Researcher: The target is a ketosteroid isomerase-related protein from Actinomycetes, and its site combines loops, helices and a little strand. The binder is a 63-residue minibinder.

Target sequence: MDAITWDAPDSDHPARRAARASMTAVSEGRKADWLDLFAPEALIEDPVGPSFLDPSGKGHRGREGTEAFWDDFISTIAGFRFAIADSFANGPCCANVATITTTTHDGATMTIDCVLIYTVDDGGLITSLRAHWEPDRAMATVTKA

Starting binder sequence: DEELRKENEELKKEVKELKKKFASSDSPFVKMLISAAEFFLKYNPGRPTLDTVRKFIELLKEQ

Structure prediction before any mutation:
Amino acid sequence: MDAITWDAPDSDHPARRAARASMTAVSEGRKADWLDLFAPEALIEDPVGPSFLDPSGKGHRGREGTEAFWDDFISTIAGFRFAIADSFANGPCCANVATITTTTHDGATMTIDCVLIYTVDDGGLITSLRAHWEPDRAMATVTKA
Amino acid sequence: DEELRKENEELKKEVKELKKKFASSDSPFVKMLISAAEFFLKYNPGRPTLDTVRKFIELLKEQ
């Protein structure tokens, strides 16, 4: 079963490549490869704004912040599925209309309808990841078998 | 609404009790539900979000 369902434009573009590479590394649990996709001063906002995951809403910045995001959140997820319904790439950015399904190691499932915006530098490294989703809406989908 | 405020305070008490019950839990699911419930109740939510917190409490009681 493919972790990424890409039902959207997929013409070659540096920011779309970075977005797909990030999703692939996350879905395959490849921490070192994932960290290498980010610029040294990259900012991750996931979700954008204050939430139970990031009460200050300031995001995760730099090498330390990027690694903390993996260690604190991604590592707790046993399975990721990404469904990309649309994708818009221009300039340094790619915005993706997505649904992410996560399953924790203890079997809880959450569905996140979101817009994922990746911005890259001239070398194709991610400088910003902005994930727009609504925490209360996503948490309302939580189930455990 | 006074009824919503009273319900919010009741749910805060229930979440606090469940947090103590699960203090030694390593379950990501349990930790997520408690963290989300505390965050949502802190901001005096409306009915839909309070109903979501009630769902969290019921899920926690099943653990």

How do they meet?

Modeller: The binder's second and third helices face target loop residues S51 and F52, a helical stretch from P135 to A140, and nearby D106, A108, V142 and K144. All structures and outcomes here are computed, with none confirmed by experiment.

Researcher: Each trial edits the current lead, initially the starting binder, and is compared with it. Does F29Q reduce predicted affinity?

Modeller: Yes, predicted affinity decreases, so F29 stays. This helix 2 ring rests against target A108, V142 and K144, and with glutamine the binder cannot be placed reliably. A polar amide probably suits that largely nonpolar patch poorly.

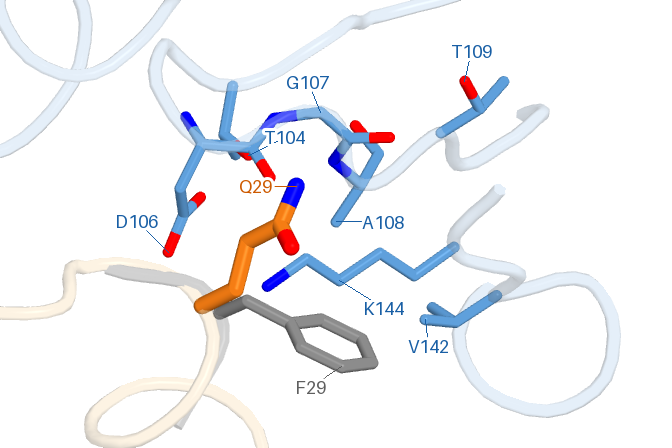
F29Q laid onto the earlier pose near target A108, V142 and K144, with the old side chain gray, the new one orange and target residues blue. Dashes in these pictures mark polar contacts in a single prediction; the description keeps to bonds found in a majority of the models.

Researcher: Would you expect P28R to loosen the binder's hold?

Modeller: Yes, the modelled hold loosens, and the edit is dropped. Binder P28, in helix 2, only grazes target D106. The arginine variant has no dependable pose, so contacts cannot explain the loss.

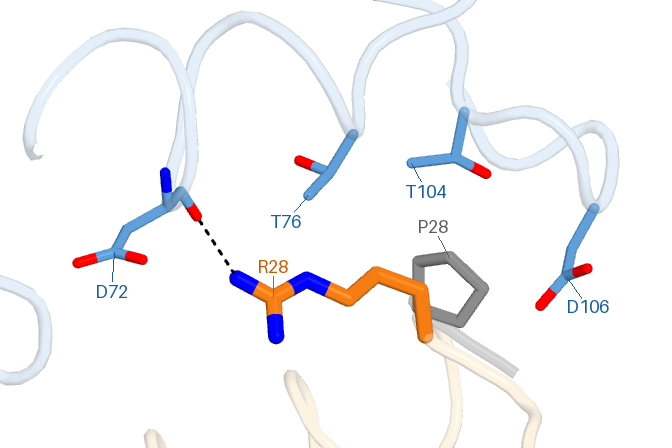
P28R with target D72, T76, T104 and D106.

Researcher: Does F56L represent an improvement in predicted binding?

Modeller: Yes, a predicted improvement, and it becomes the current lead. Leucine in helix 3 lies against target M139, as phenylalanine does. Binder T52 now also reaches that methionine and binder L59 meets target V142, although binder S27 loses its hydrogen bond to target D106. A smaller nonpolar side chain may let the helix settle closer.

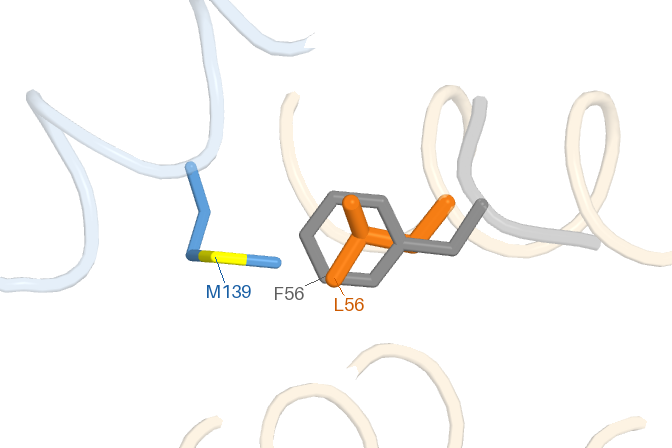
F56L beside target M139.

Researcher: With P28D+F39Y+T49S+T52V, is modelled binding tightened or loosened?

Modeller: Seemingly neither in the prediction, so none is kept. In helix 2, binder D28 gains contact with target T76, while Y39 hydrogen-bonds to the backbone of target S51 but leaves target P50. In helix 3, serine at 49 gives up threonine's hydrogen bond to target D136, and V52 keeps contact with target M139 and A140. The bond from binder S27 to target D106 returns. Gains and losses may cancel, but this trial cannot separate them.

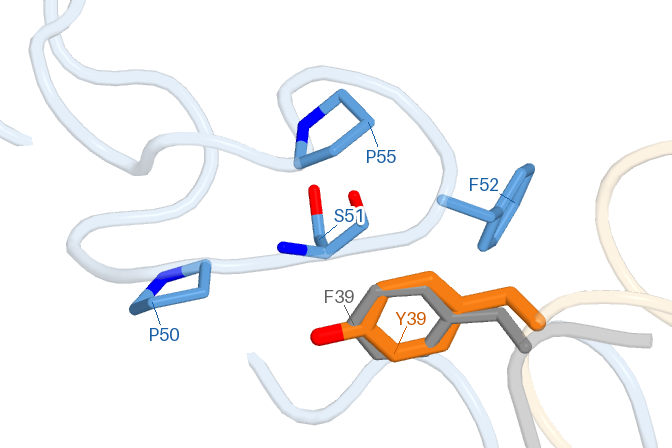
F39Y with target P50, S51, F52 and P55.

Researcher: Is L56I predicted to make a better or a worse binder?

Modeller: Neither; the prediction stays comparable, and L56 remains. Isoleucine touches target M139 as leucine does, which suggests that either branching pattern fits at this size.

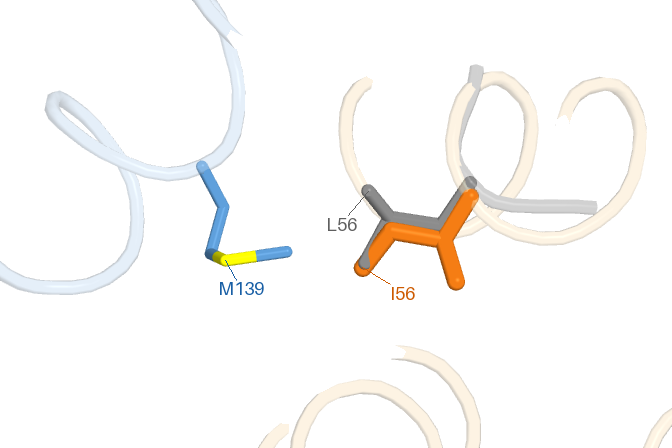
L56I beside target M139.

Researcher: If T52V is made alone, would you expect a stronger or weaker binder?

Modeller: Stronger, by prediction, and it joins the current lead. Both side chains sit against target M139 and A140. Valine has nearly threonine's shape, with a methyl replacing the hydroxyl, so the likely benefit is a better chemical match to that nonpolar surface.

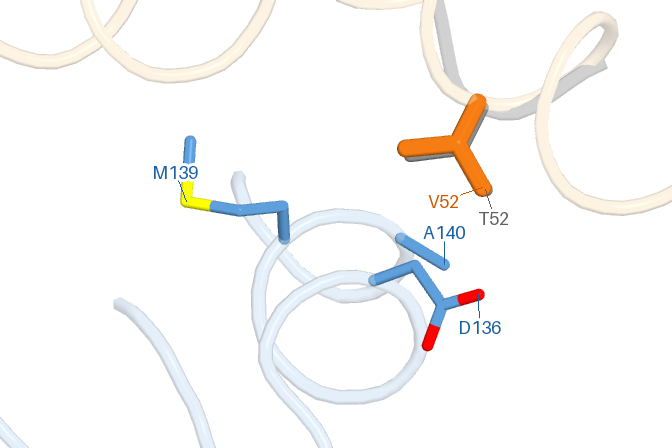
T52V with target D136, M139 and A140.

Researcher: Does L56R reduce the computed affinity?

Modeller: Yes, computed affinity falls sharply, and leucine stays. Binder L56 leans on target M139, whereas the arginine variant has no trustworthy placement. Burying a long, charged side chain against methionine is probably costly.

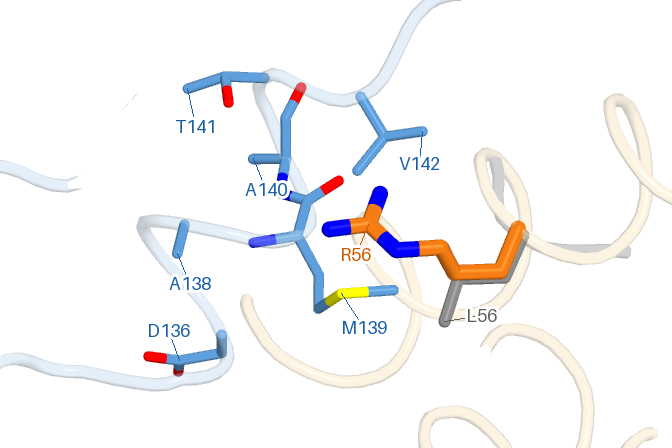
L56R laid onto the earlier pose near target D136, M139, A140 and V142.

Researcher: Would you expect F39W to loosen the hold on the target?

Modeller: No, the predicted hold tightens, and W39 is carried forward. From helix 2, tryptophan keeps phenylalanine's contacts with target P50, S51 and F52 and extends to target P55. The broader ring plausibly covers more of this loop.

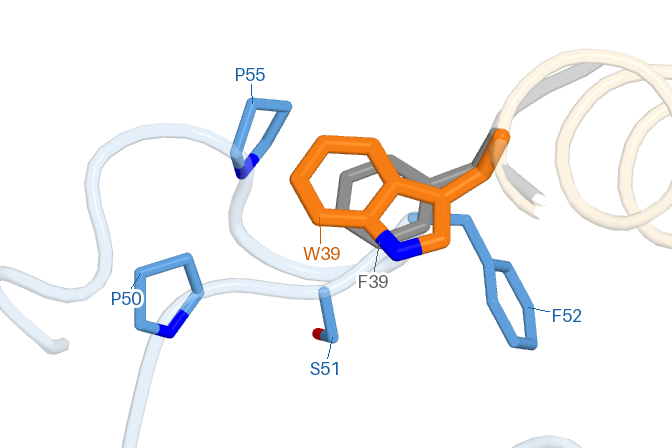
F39W with target P50, S51, F52 and P55.

Researcher: Does P48N improve modelled binding?

Modeller: No; modelled binding is neither better nor worse, so proline stays. Neither residue at this helix 3 position makes lasting contact with the target. Neighbouring binder T49 loses its hydrogen bond to target D136, which suggests that bond is dispensable.

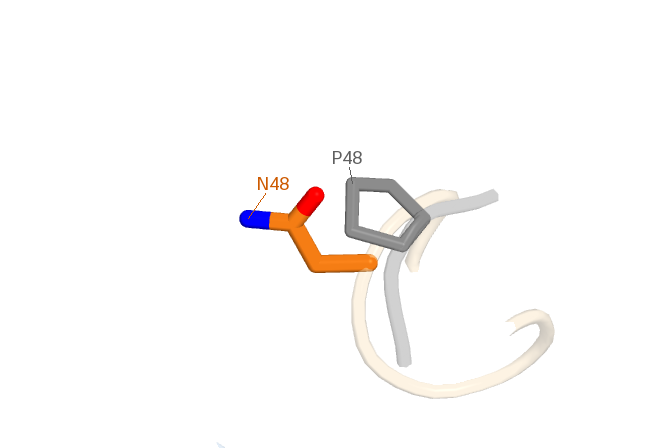
P48N, with no target residue close enough to draw.

Researcher: With V52N, is predicted binding tightened or loosened?

Modeller: Greatly loosened, by the look of the prediction, and V52 is retained. Asparagine still touches target A140 and adds a hydrogen bond to the backbone of target D136, but loses target M139. Binder T49 also loses its bond to target D136, and binder K55 its packing against target A140. Together with the threonine result, this points to a preference for nonpolar contact here.

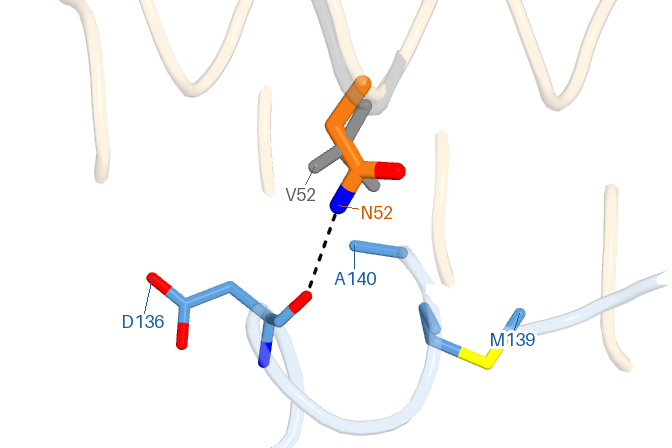
V52N with target D136, M139 and A140.

Researcher: How do you assess L59A, as a better or a worse binder in the prediction?

Modeller: A worse predicted binder, so the current lead stands. Binder L59, in helix 3, reaches target V142, while alanine makes no persistent contact. Binder K55 also loses its hydrogen bond to that valine's backbone. Leucine's length may help seat this part of the helix.

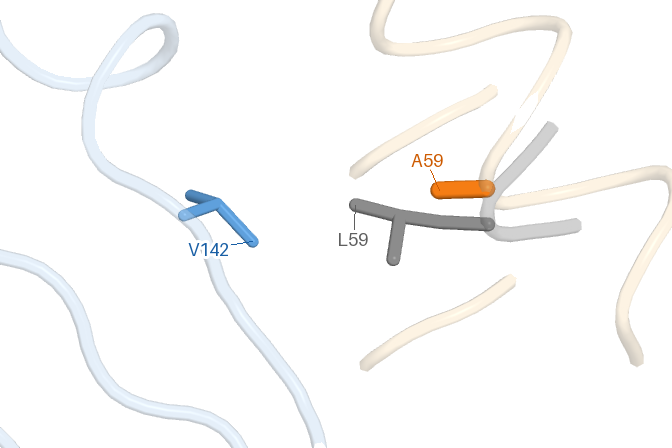
L59A beside target V142.

Researcher: If L56F is made now, would you expect a stronger or weaker binder?

Modeller: Much weaker, as computed, and the reversal is discarded. Phenylalanine still meets target M139, but binder A36 loses that methionine and binder L59 loses target V142. The bond from binder S27 to target D106 reappears without rescuing the design. The ring seems to prop its neighbours away from the target.

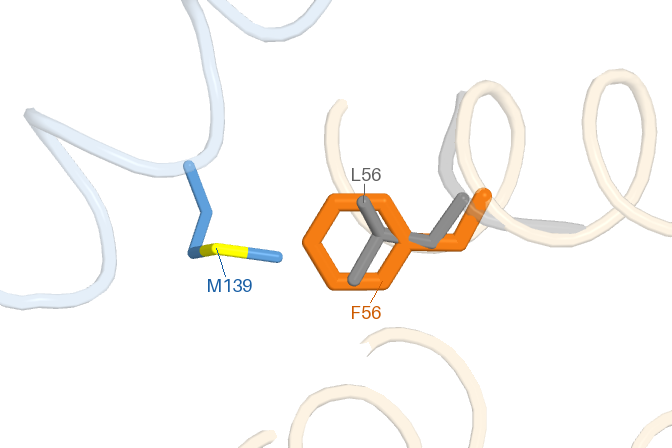
L56F beside target M139.

Researcher: Does F29L+A36L+K55A+L56R reduce predicted affinity?

Modeller: Yes, predicted affinity drops steeply, and none is kept. In the current lead, F29 covers the patch around target A108, A36 and L56 meet target M139, and K55 bonds to the backbone of target A140 and V142. The variant's pose is too uncertain to say what replaces these contacts. L56R is very damaging alone and could be enough, so the other edits cannot be judged.

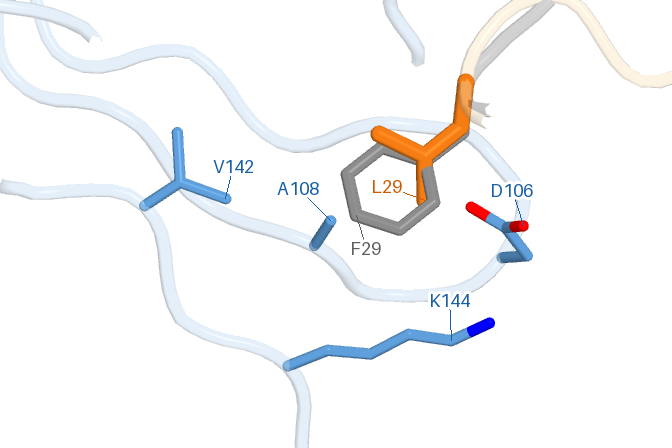
F29L laid onto the earlier pose near target D106, A108, V142 and K144.

Researcher: Would you expect A36Y to loosen the binder's hold?

Modeller: Yes, the modelled hold loosens greatly, so alanine stays. Binder A36, in helix 2, fits against target F52 and M139. Tyrosine keeps these and adds target D136, and binder S27 regains its bond to target D106. However, binder F40 loses target F52 and M139, and binder K55 no longer rests on target A140. The large ring apparently takes space that its neighbour needs.

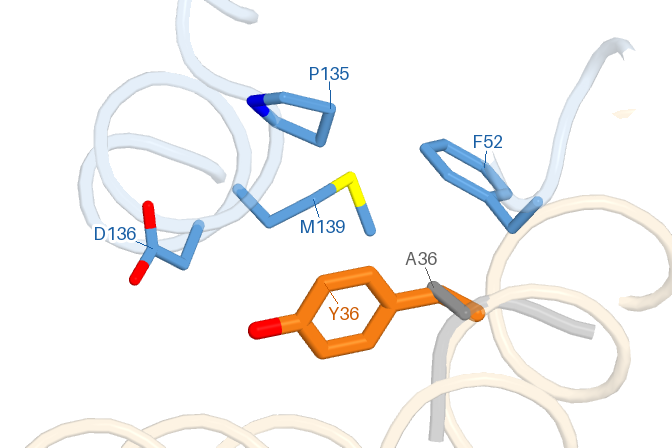
A36Y with target F52, P135, D136 and M139.

Researcher: Does S24K+V30I+K55H+Q63E represent an improvement in computed binding?

Modeller: Yes, a computed improvement, and all four enter the current lead. At the binder's tail, E63 forms a salt bridge with target K144 in place of glutamine's hydrogen bond. In helix 3, H55 keeps the packing against target A140 and the backbone bond to target V142, but loses the backbone bond to A140. Binder V52 gains contact with target D136. Binder positions 24, in a loop, and 30, in helix 2, have no consistent target contact before or after. The charge pairing is a plausible contributor, but no edit is isolated.

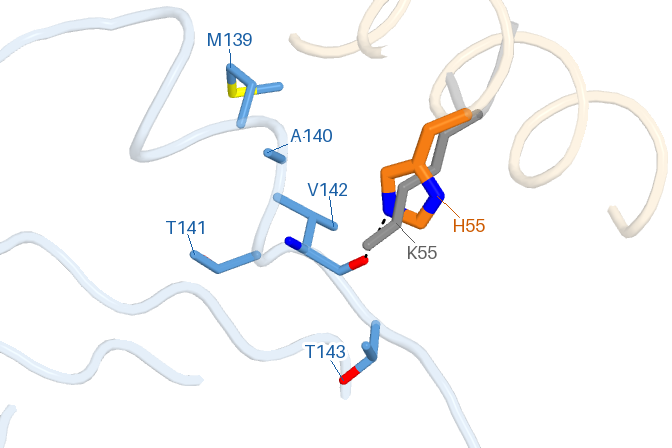
K55H with target M139, A140, T141, V142 and T143.

Researcher: With F40K, is modelled binding tightened or loosened?

Modeller: Loosened by a wide margin in the prediction, and F40 stays. This helix 2 ring spans target F52, P135, D136 and M139. Lysine keeps only D136, forming a salt bridge with it. Binder M32 gains target F52, but binder V52 loses target D136, M139 and A140. The charge pair seems a poor exchange for so much packing.

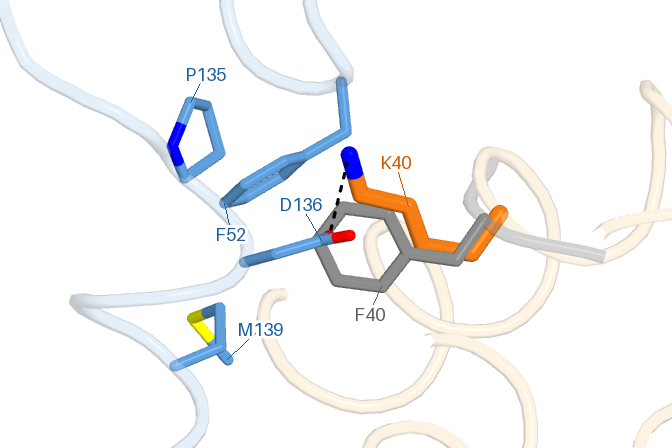
F40K with target F52, P135, D136 and M139.

Researcher: Is F29M+M32L+L33H+E63D predicted to give a better or a worse binder?

Modeller: A far worse predicted binder, so the set is dropped. In helix 2, M29 touches target T104 instead of A108, V142 and K144, and L32 meets target F52 instead of M139. Binder H33 skims target M139, as leucine does, and also target V142. Binder D63 preserves the salt bridge with target K144, while binder T49 and V52 lose their contacts with target D136. Vacating the patch under binder F29 may matter, as F29Q suggests, but the blame cannot be assigned to one edit.

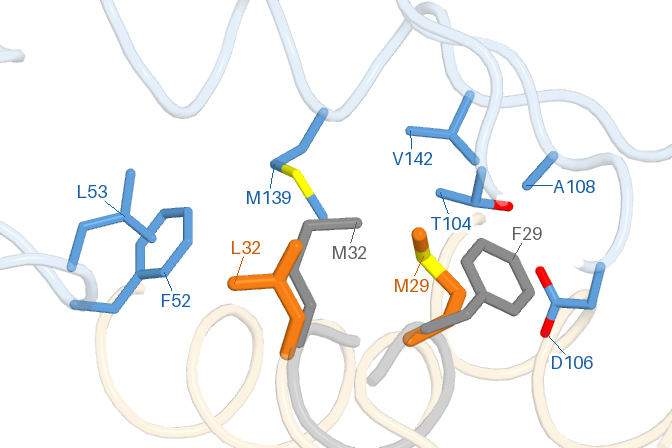
F29M+M32L with target F52, T104, A108, M139 and V142.

Researcher: Which design is best overall?

Modeller: The one carrying S24K+V30I+F39W+T52V+K55H+F56L+Q63E. It is predicted to bind far better than the starting binder, and its interface is modelled with confidence.

Final binder sequence: DEELRKENEELKKEVKELKKKFAKSDSPFIKMLISAAEWFLKYNPGRPTLDVVRHLIELLKEE

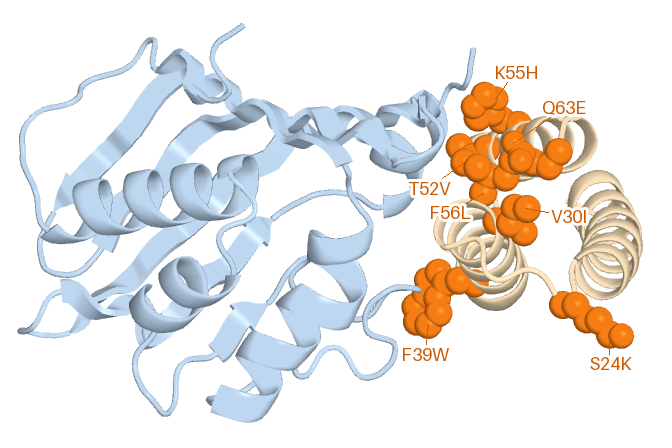
The whole final complex, with the target pale blue, the binder pale orange and side chains that differ from the start as orange spheres.

Researcher: What does this target want from a binder?

Modeller: The predictions favor closely fitted nonpolar packing around target M139 and F52. On binder helix 2, that means a small residue at 36 beside phenylalanine at 40, tryptophan at 39 across the target's P50 to P55 loop, and phenylalanine at 29 against target A108, V142 and K144. On helix 3, they favor valine at 52, leucine or isoleucine at 56, and leucine at 59 to reach target V142. Binder H55 and an acidic E63 opposite target K144 belong to a favorable set, though their separate worth is unknown.

They disfavor polar or charged replacements at binder positions 29, 40, 52 and 56, arginine at 28, aromatic bulk at 36 or 56, and shortening at 59. In these predictions, a new hydrogen bond or salt bridge does not repay the loss of nonpolar packing around target M139.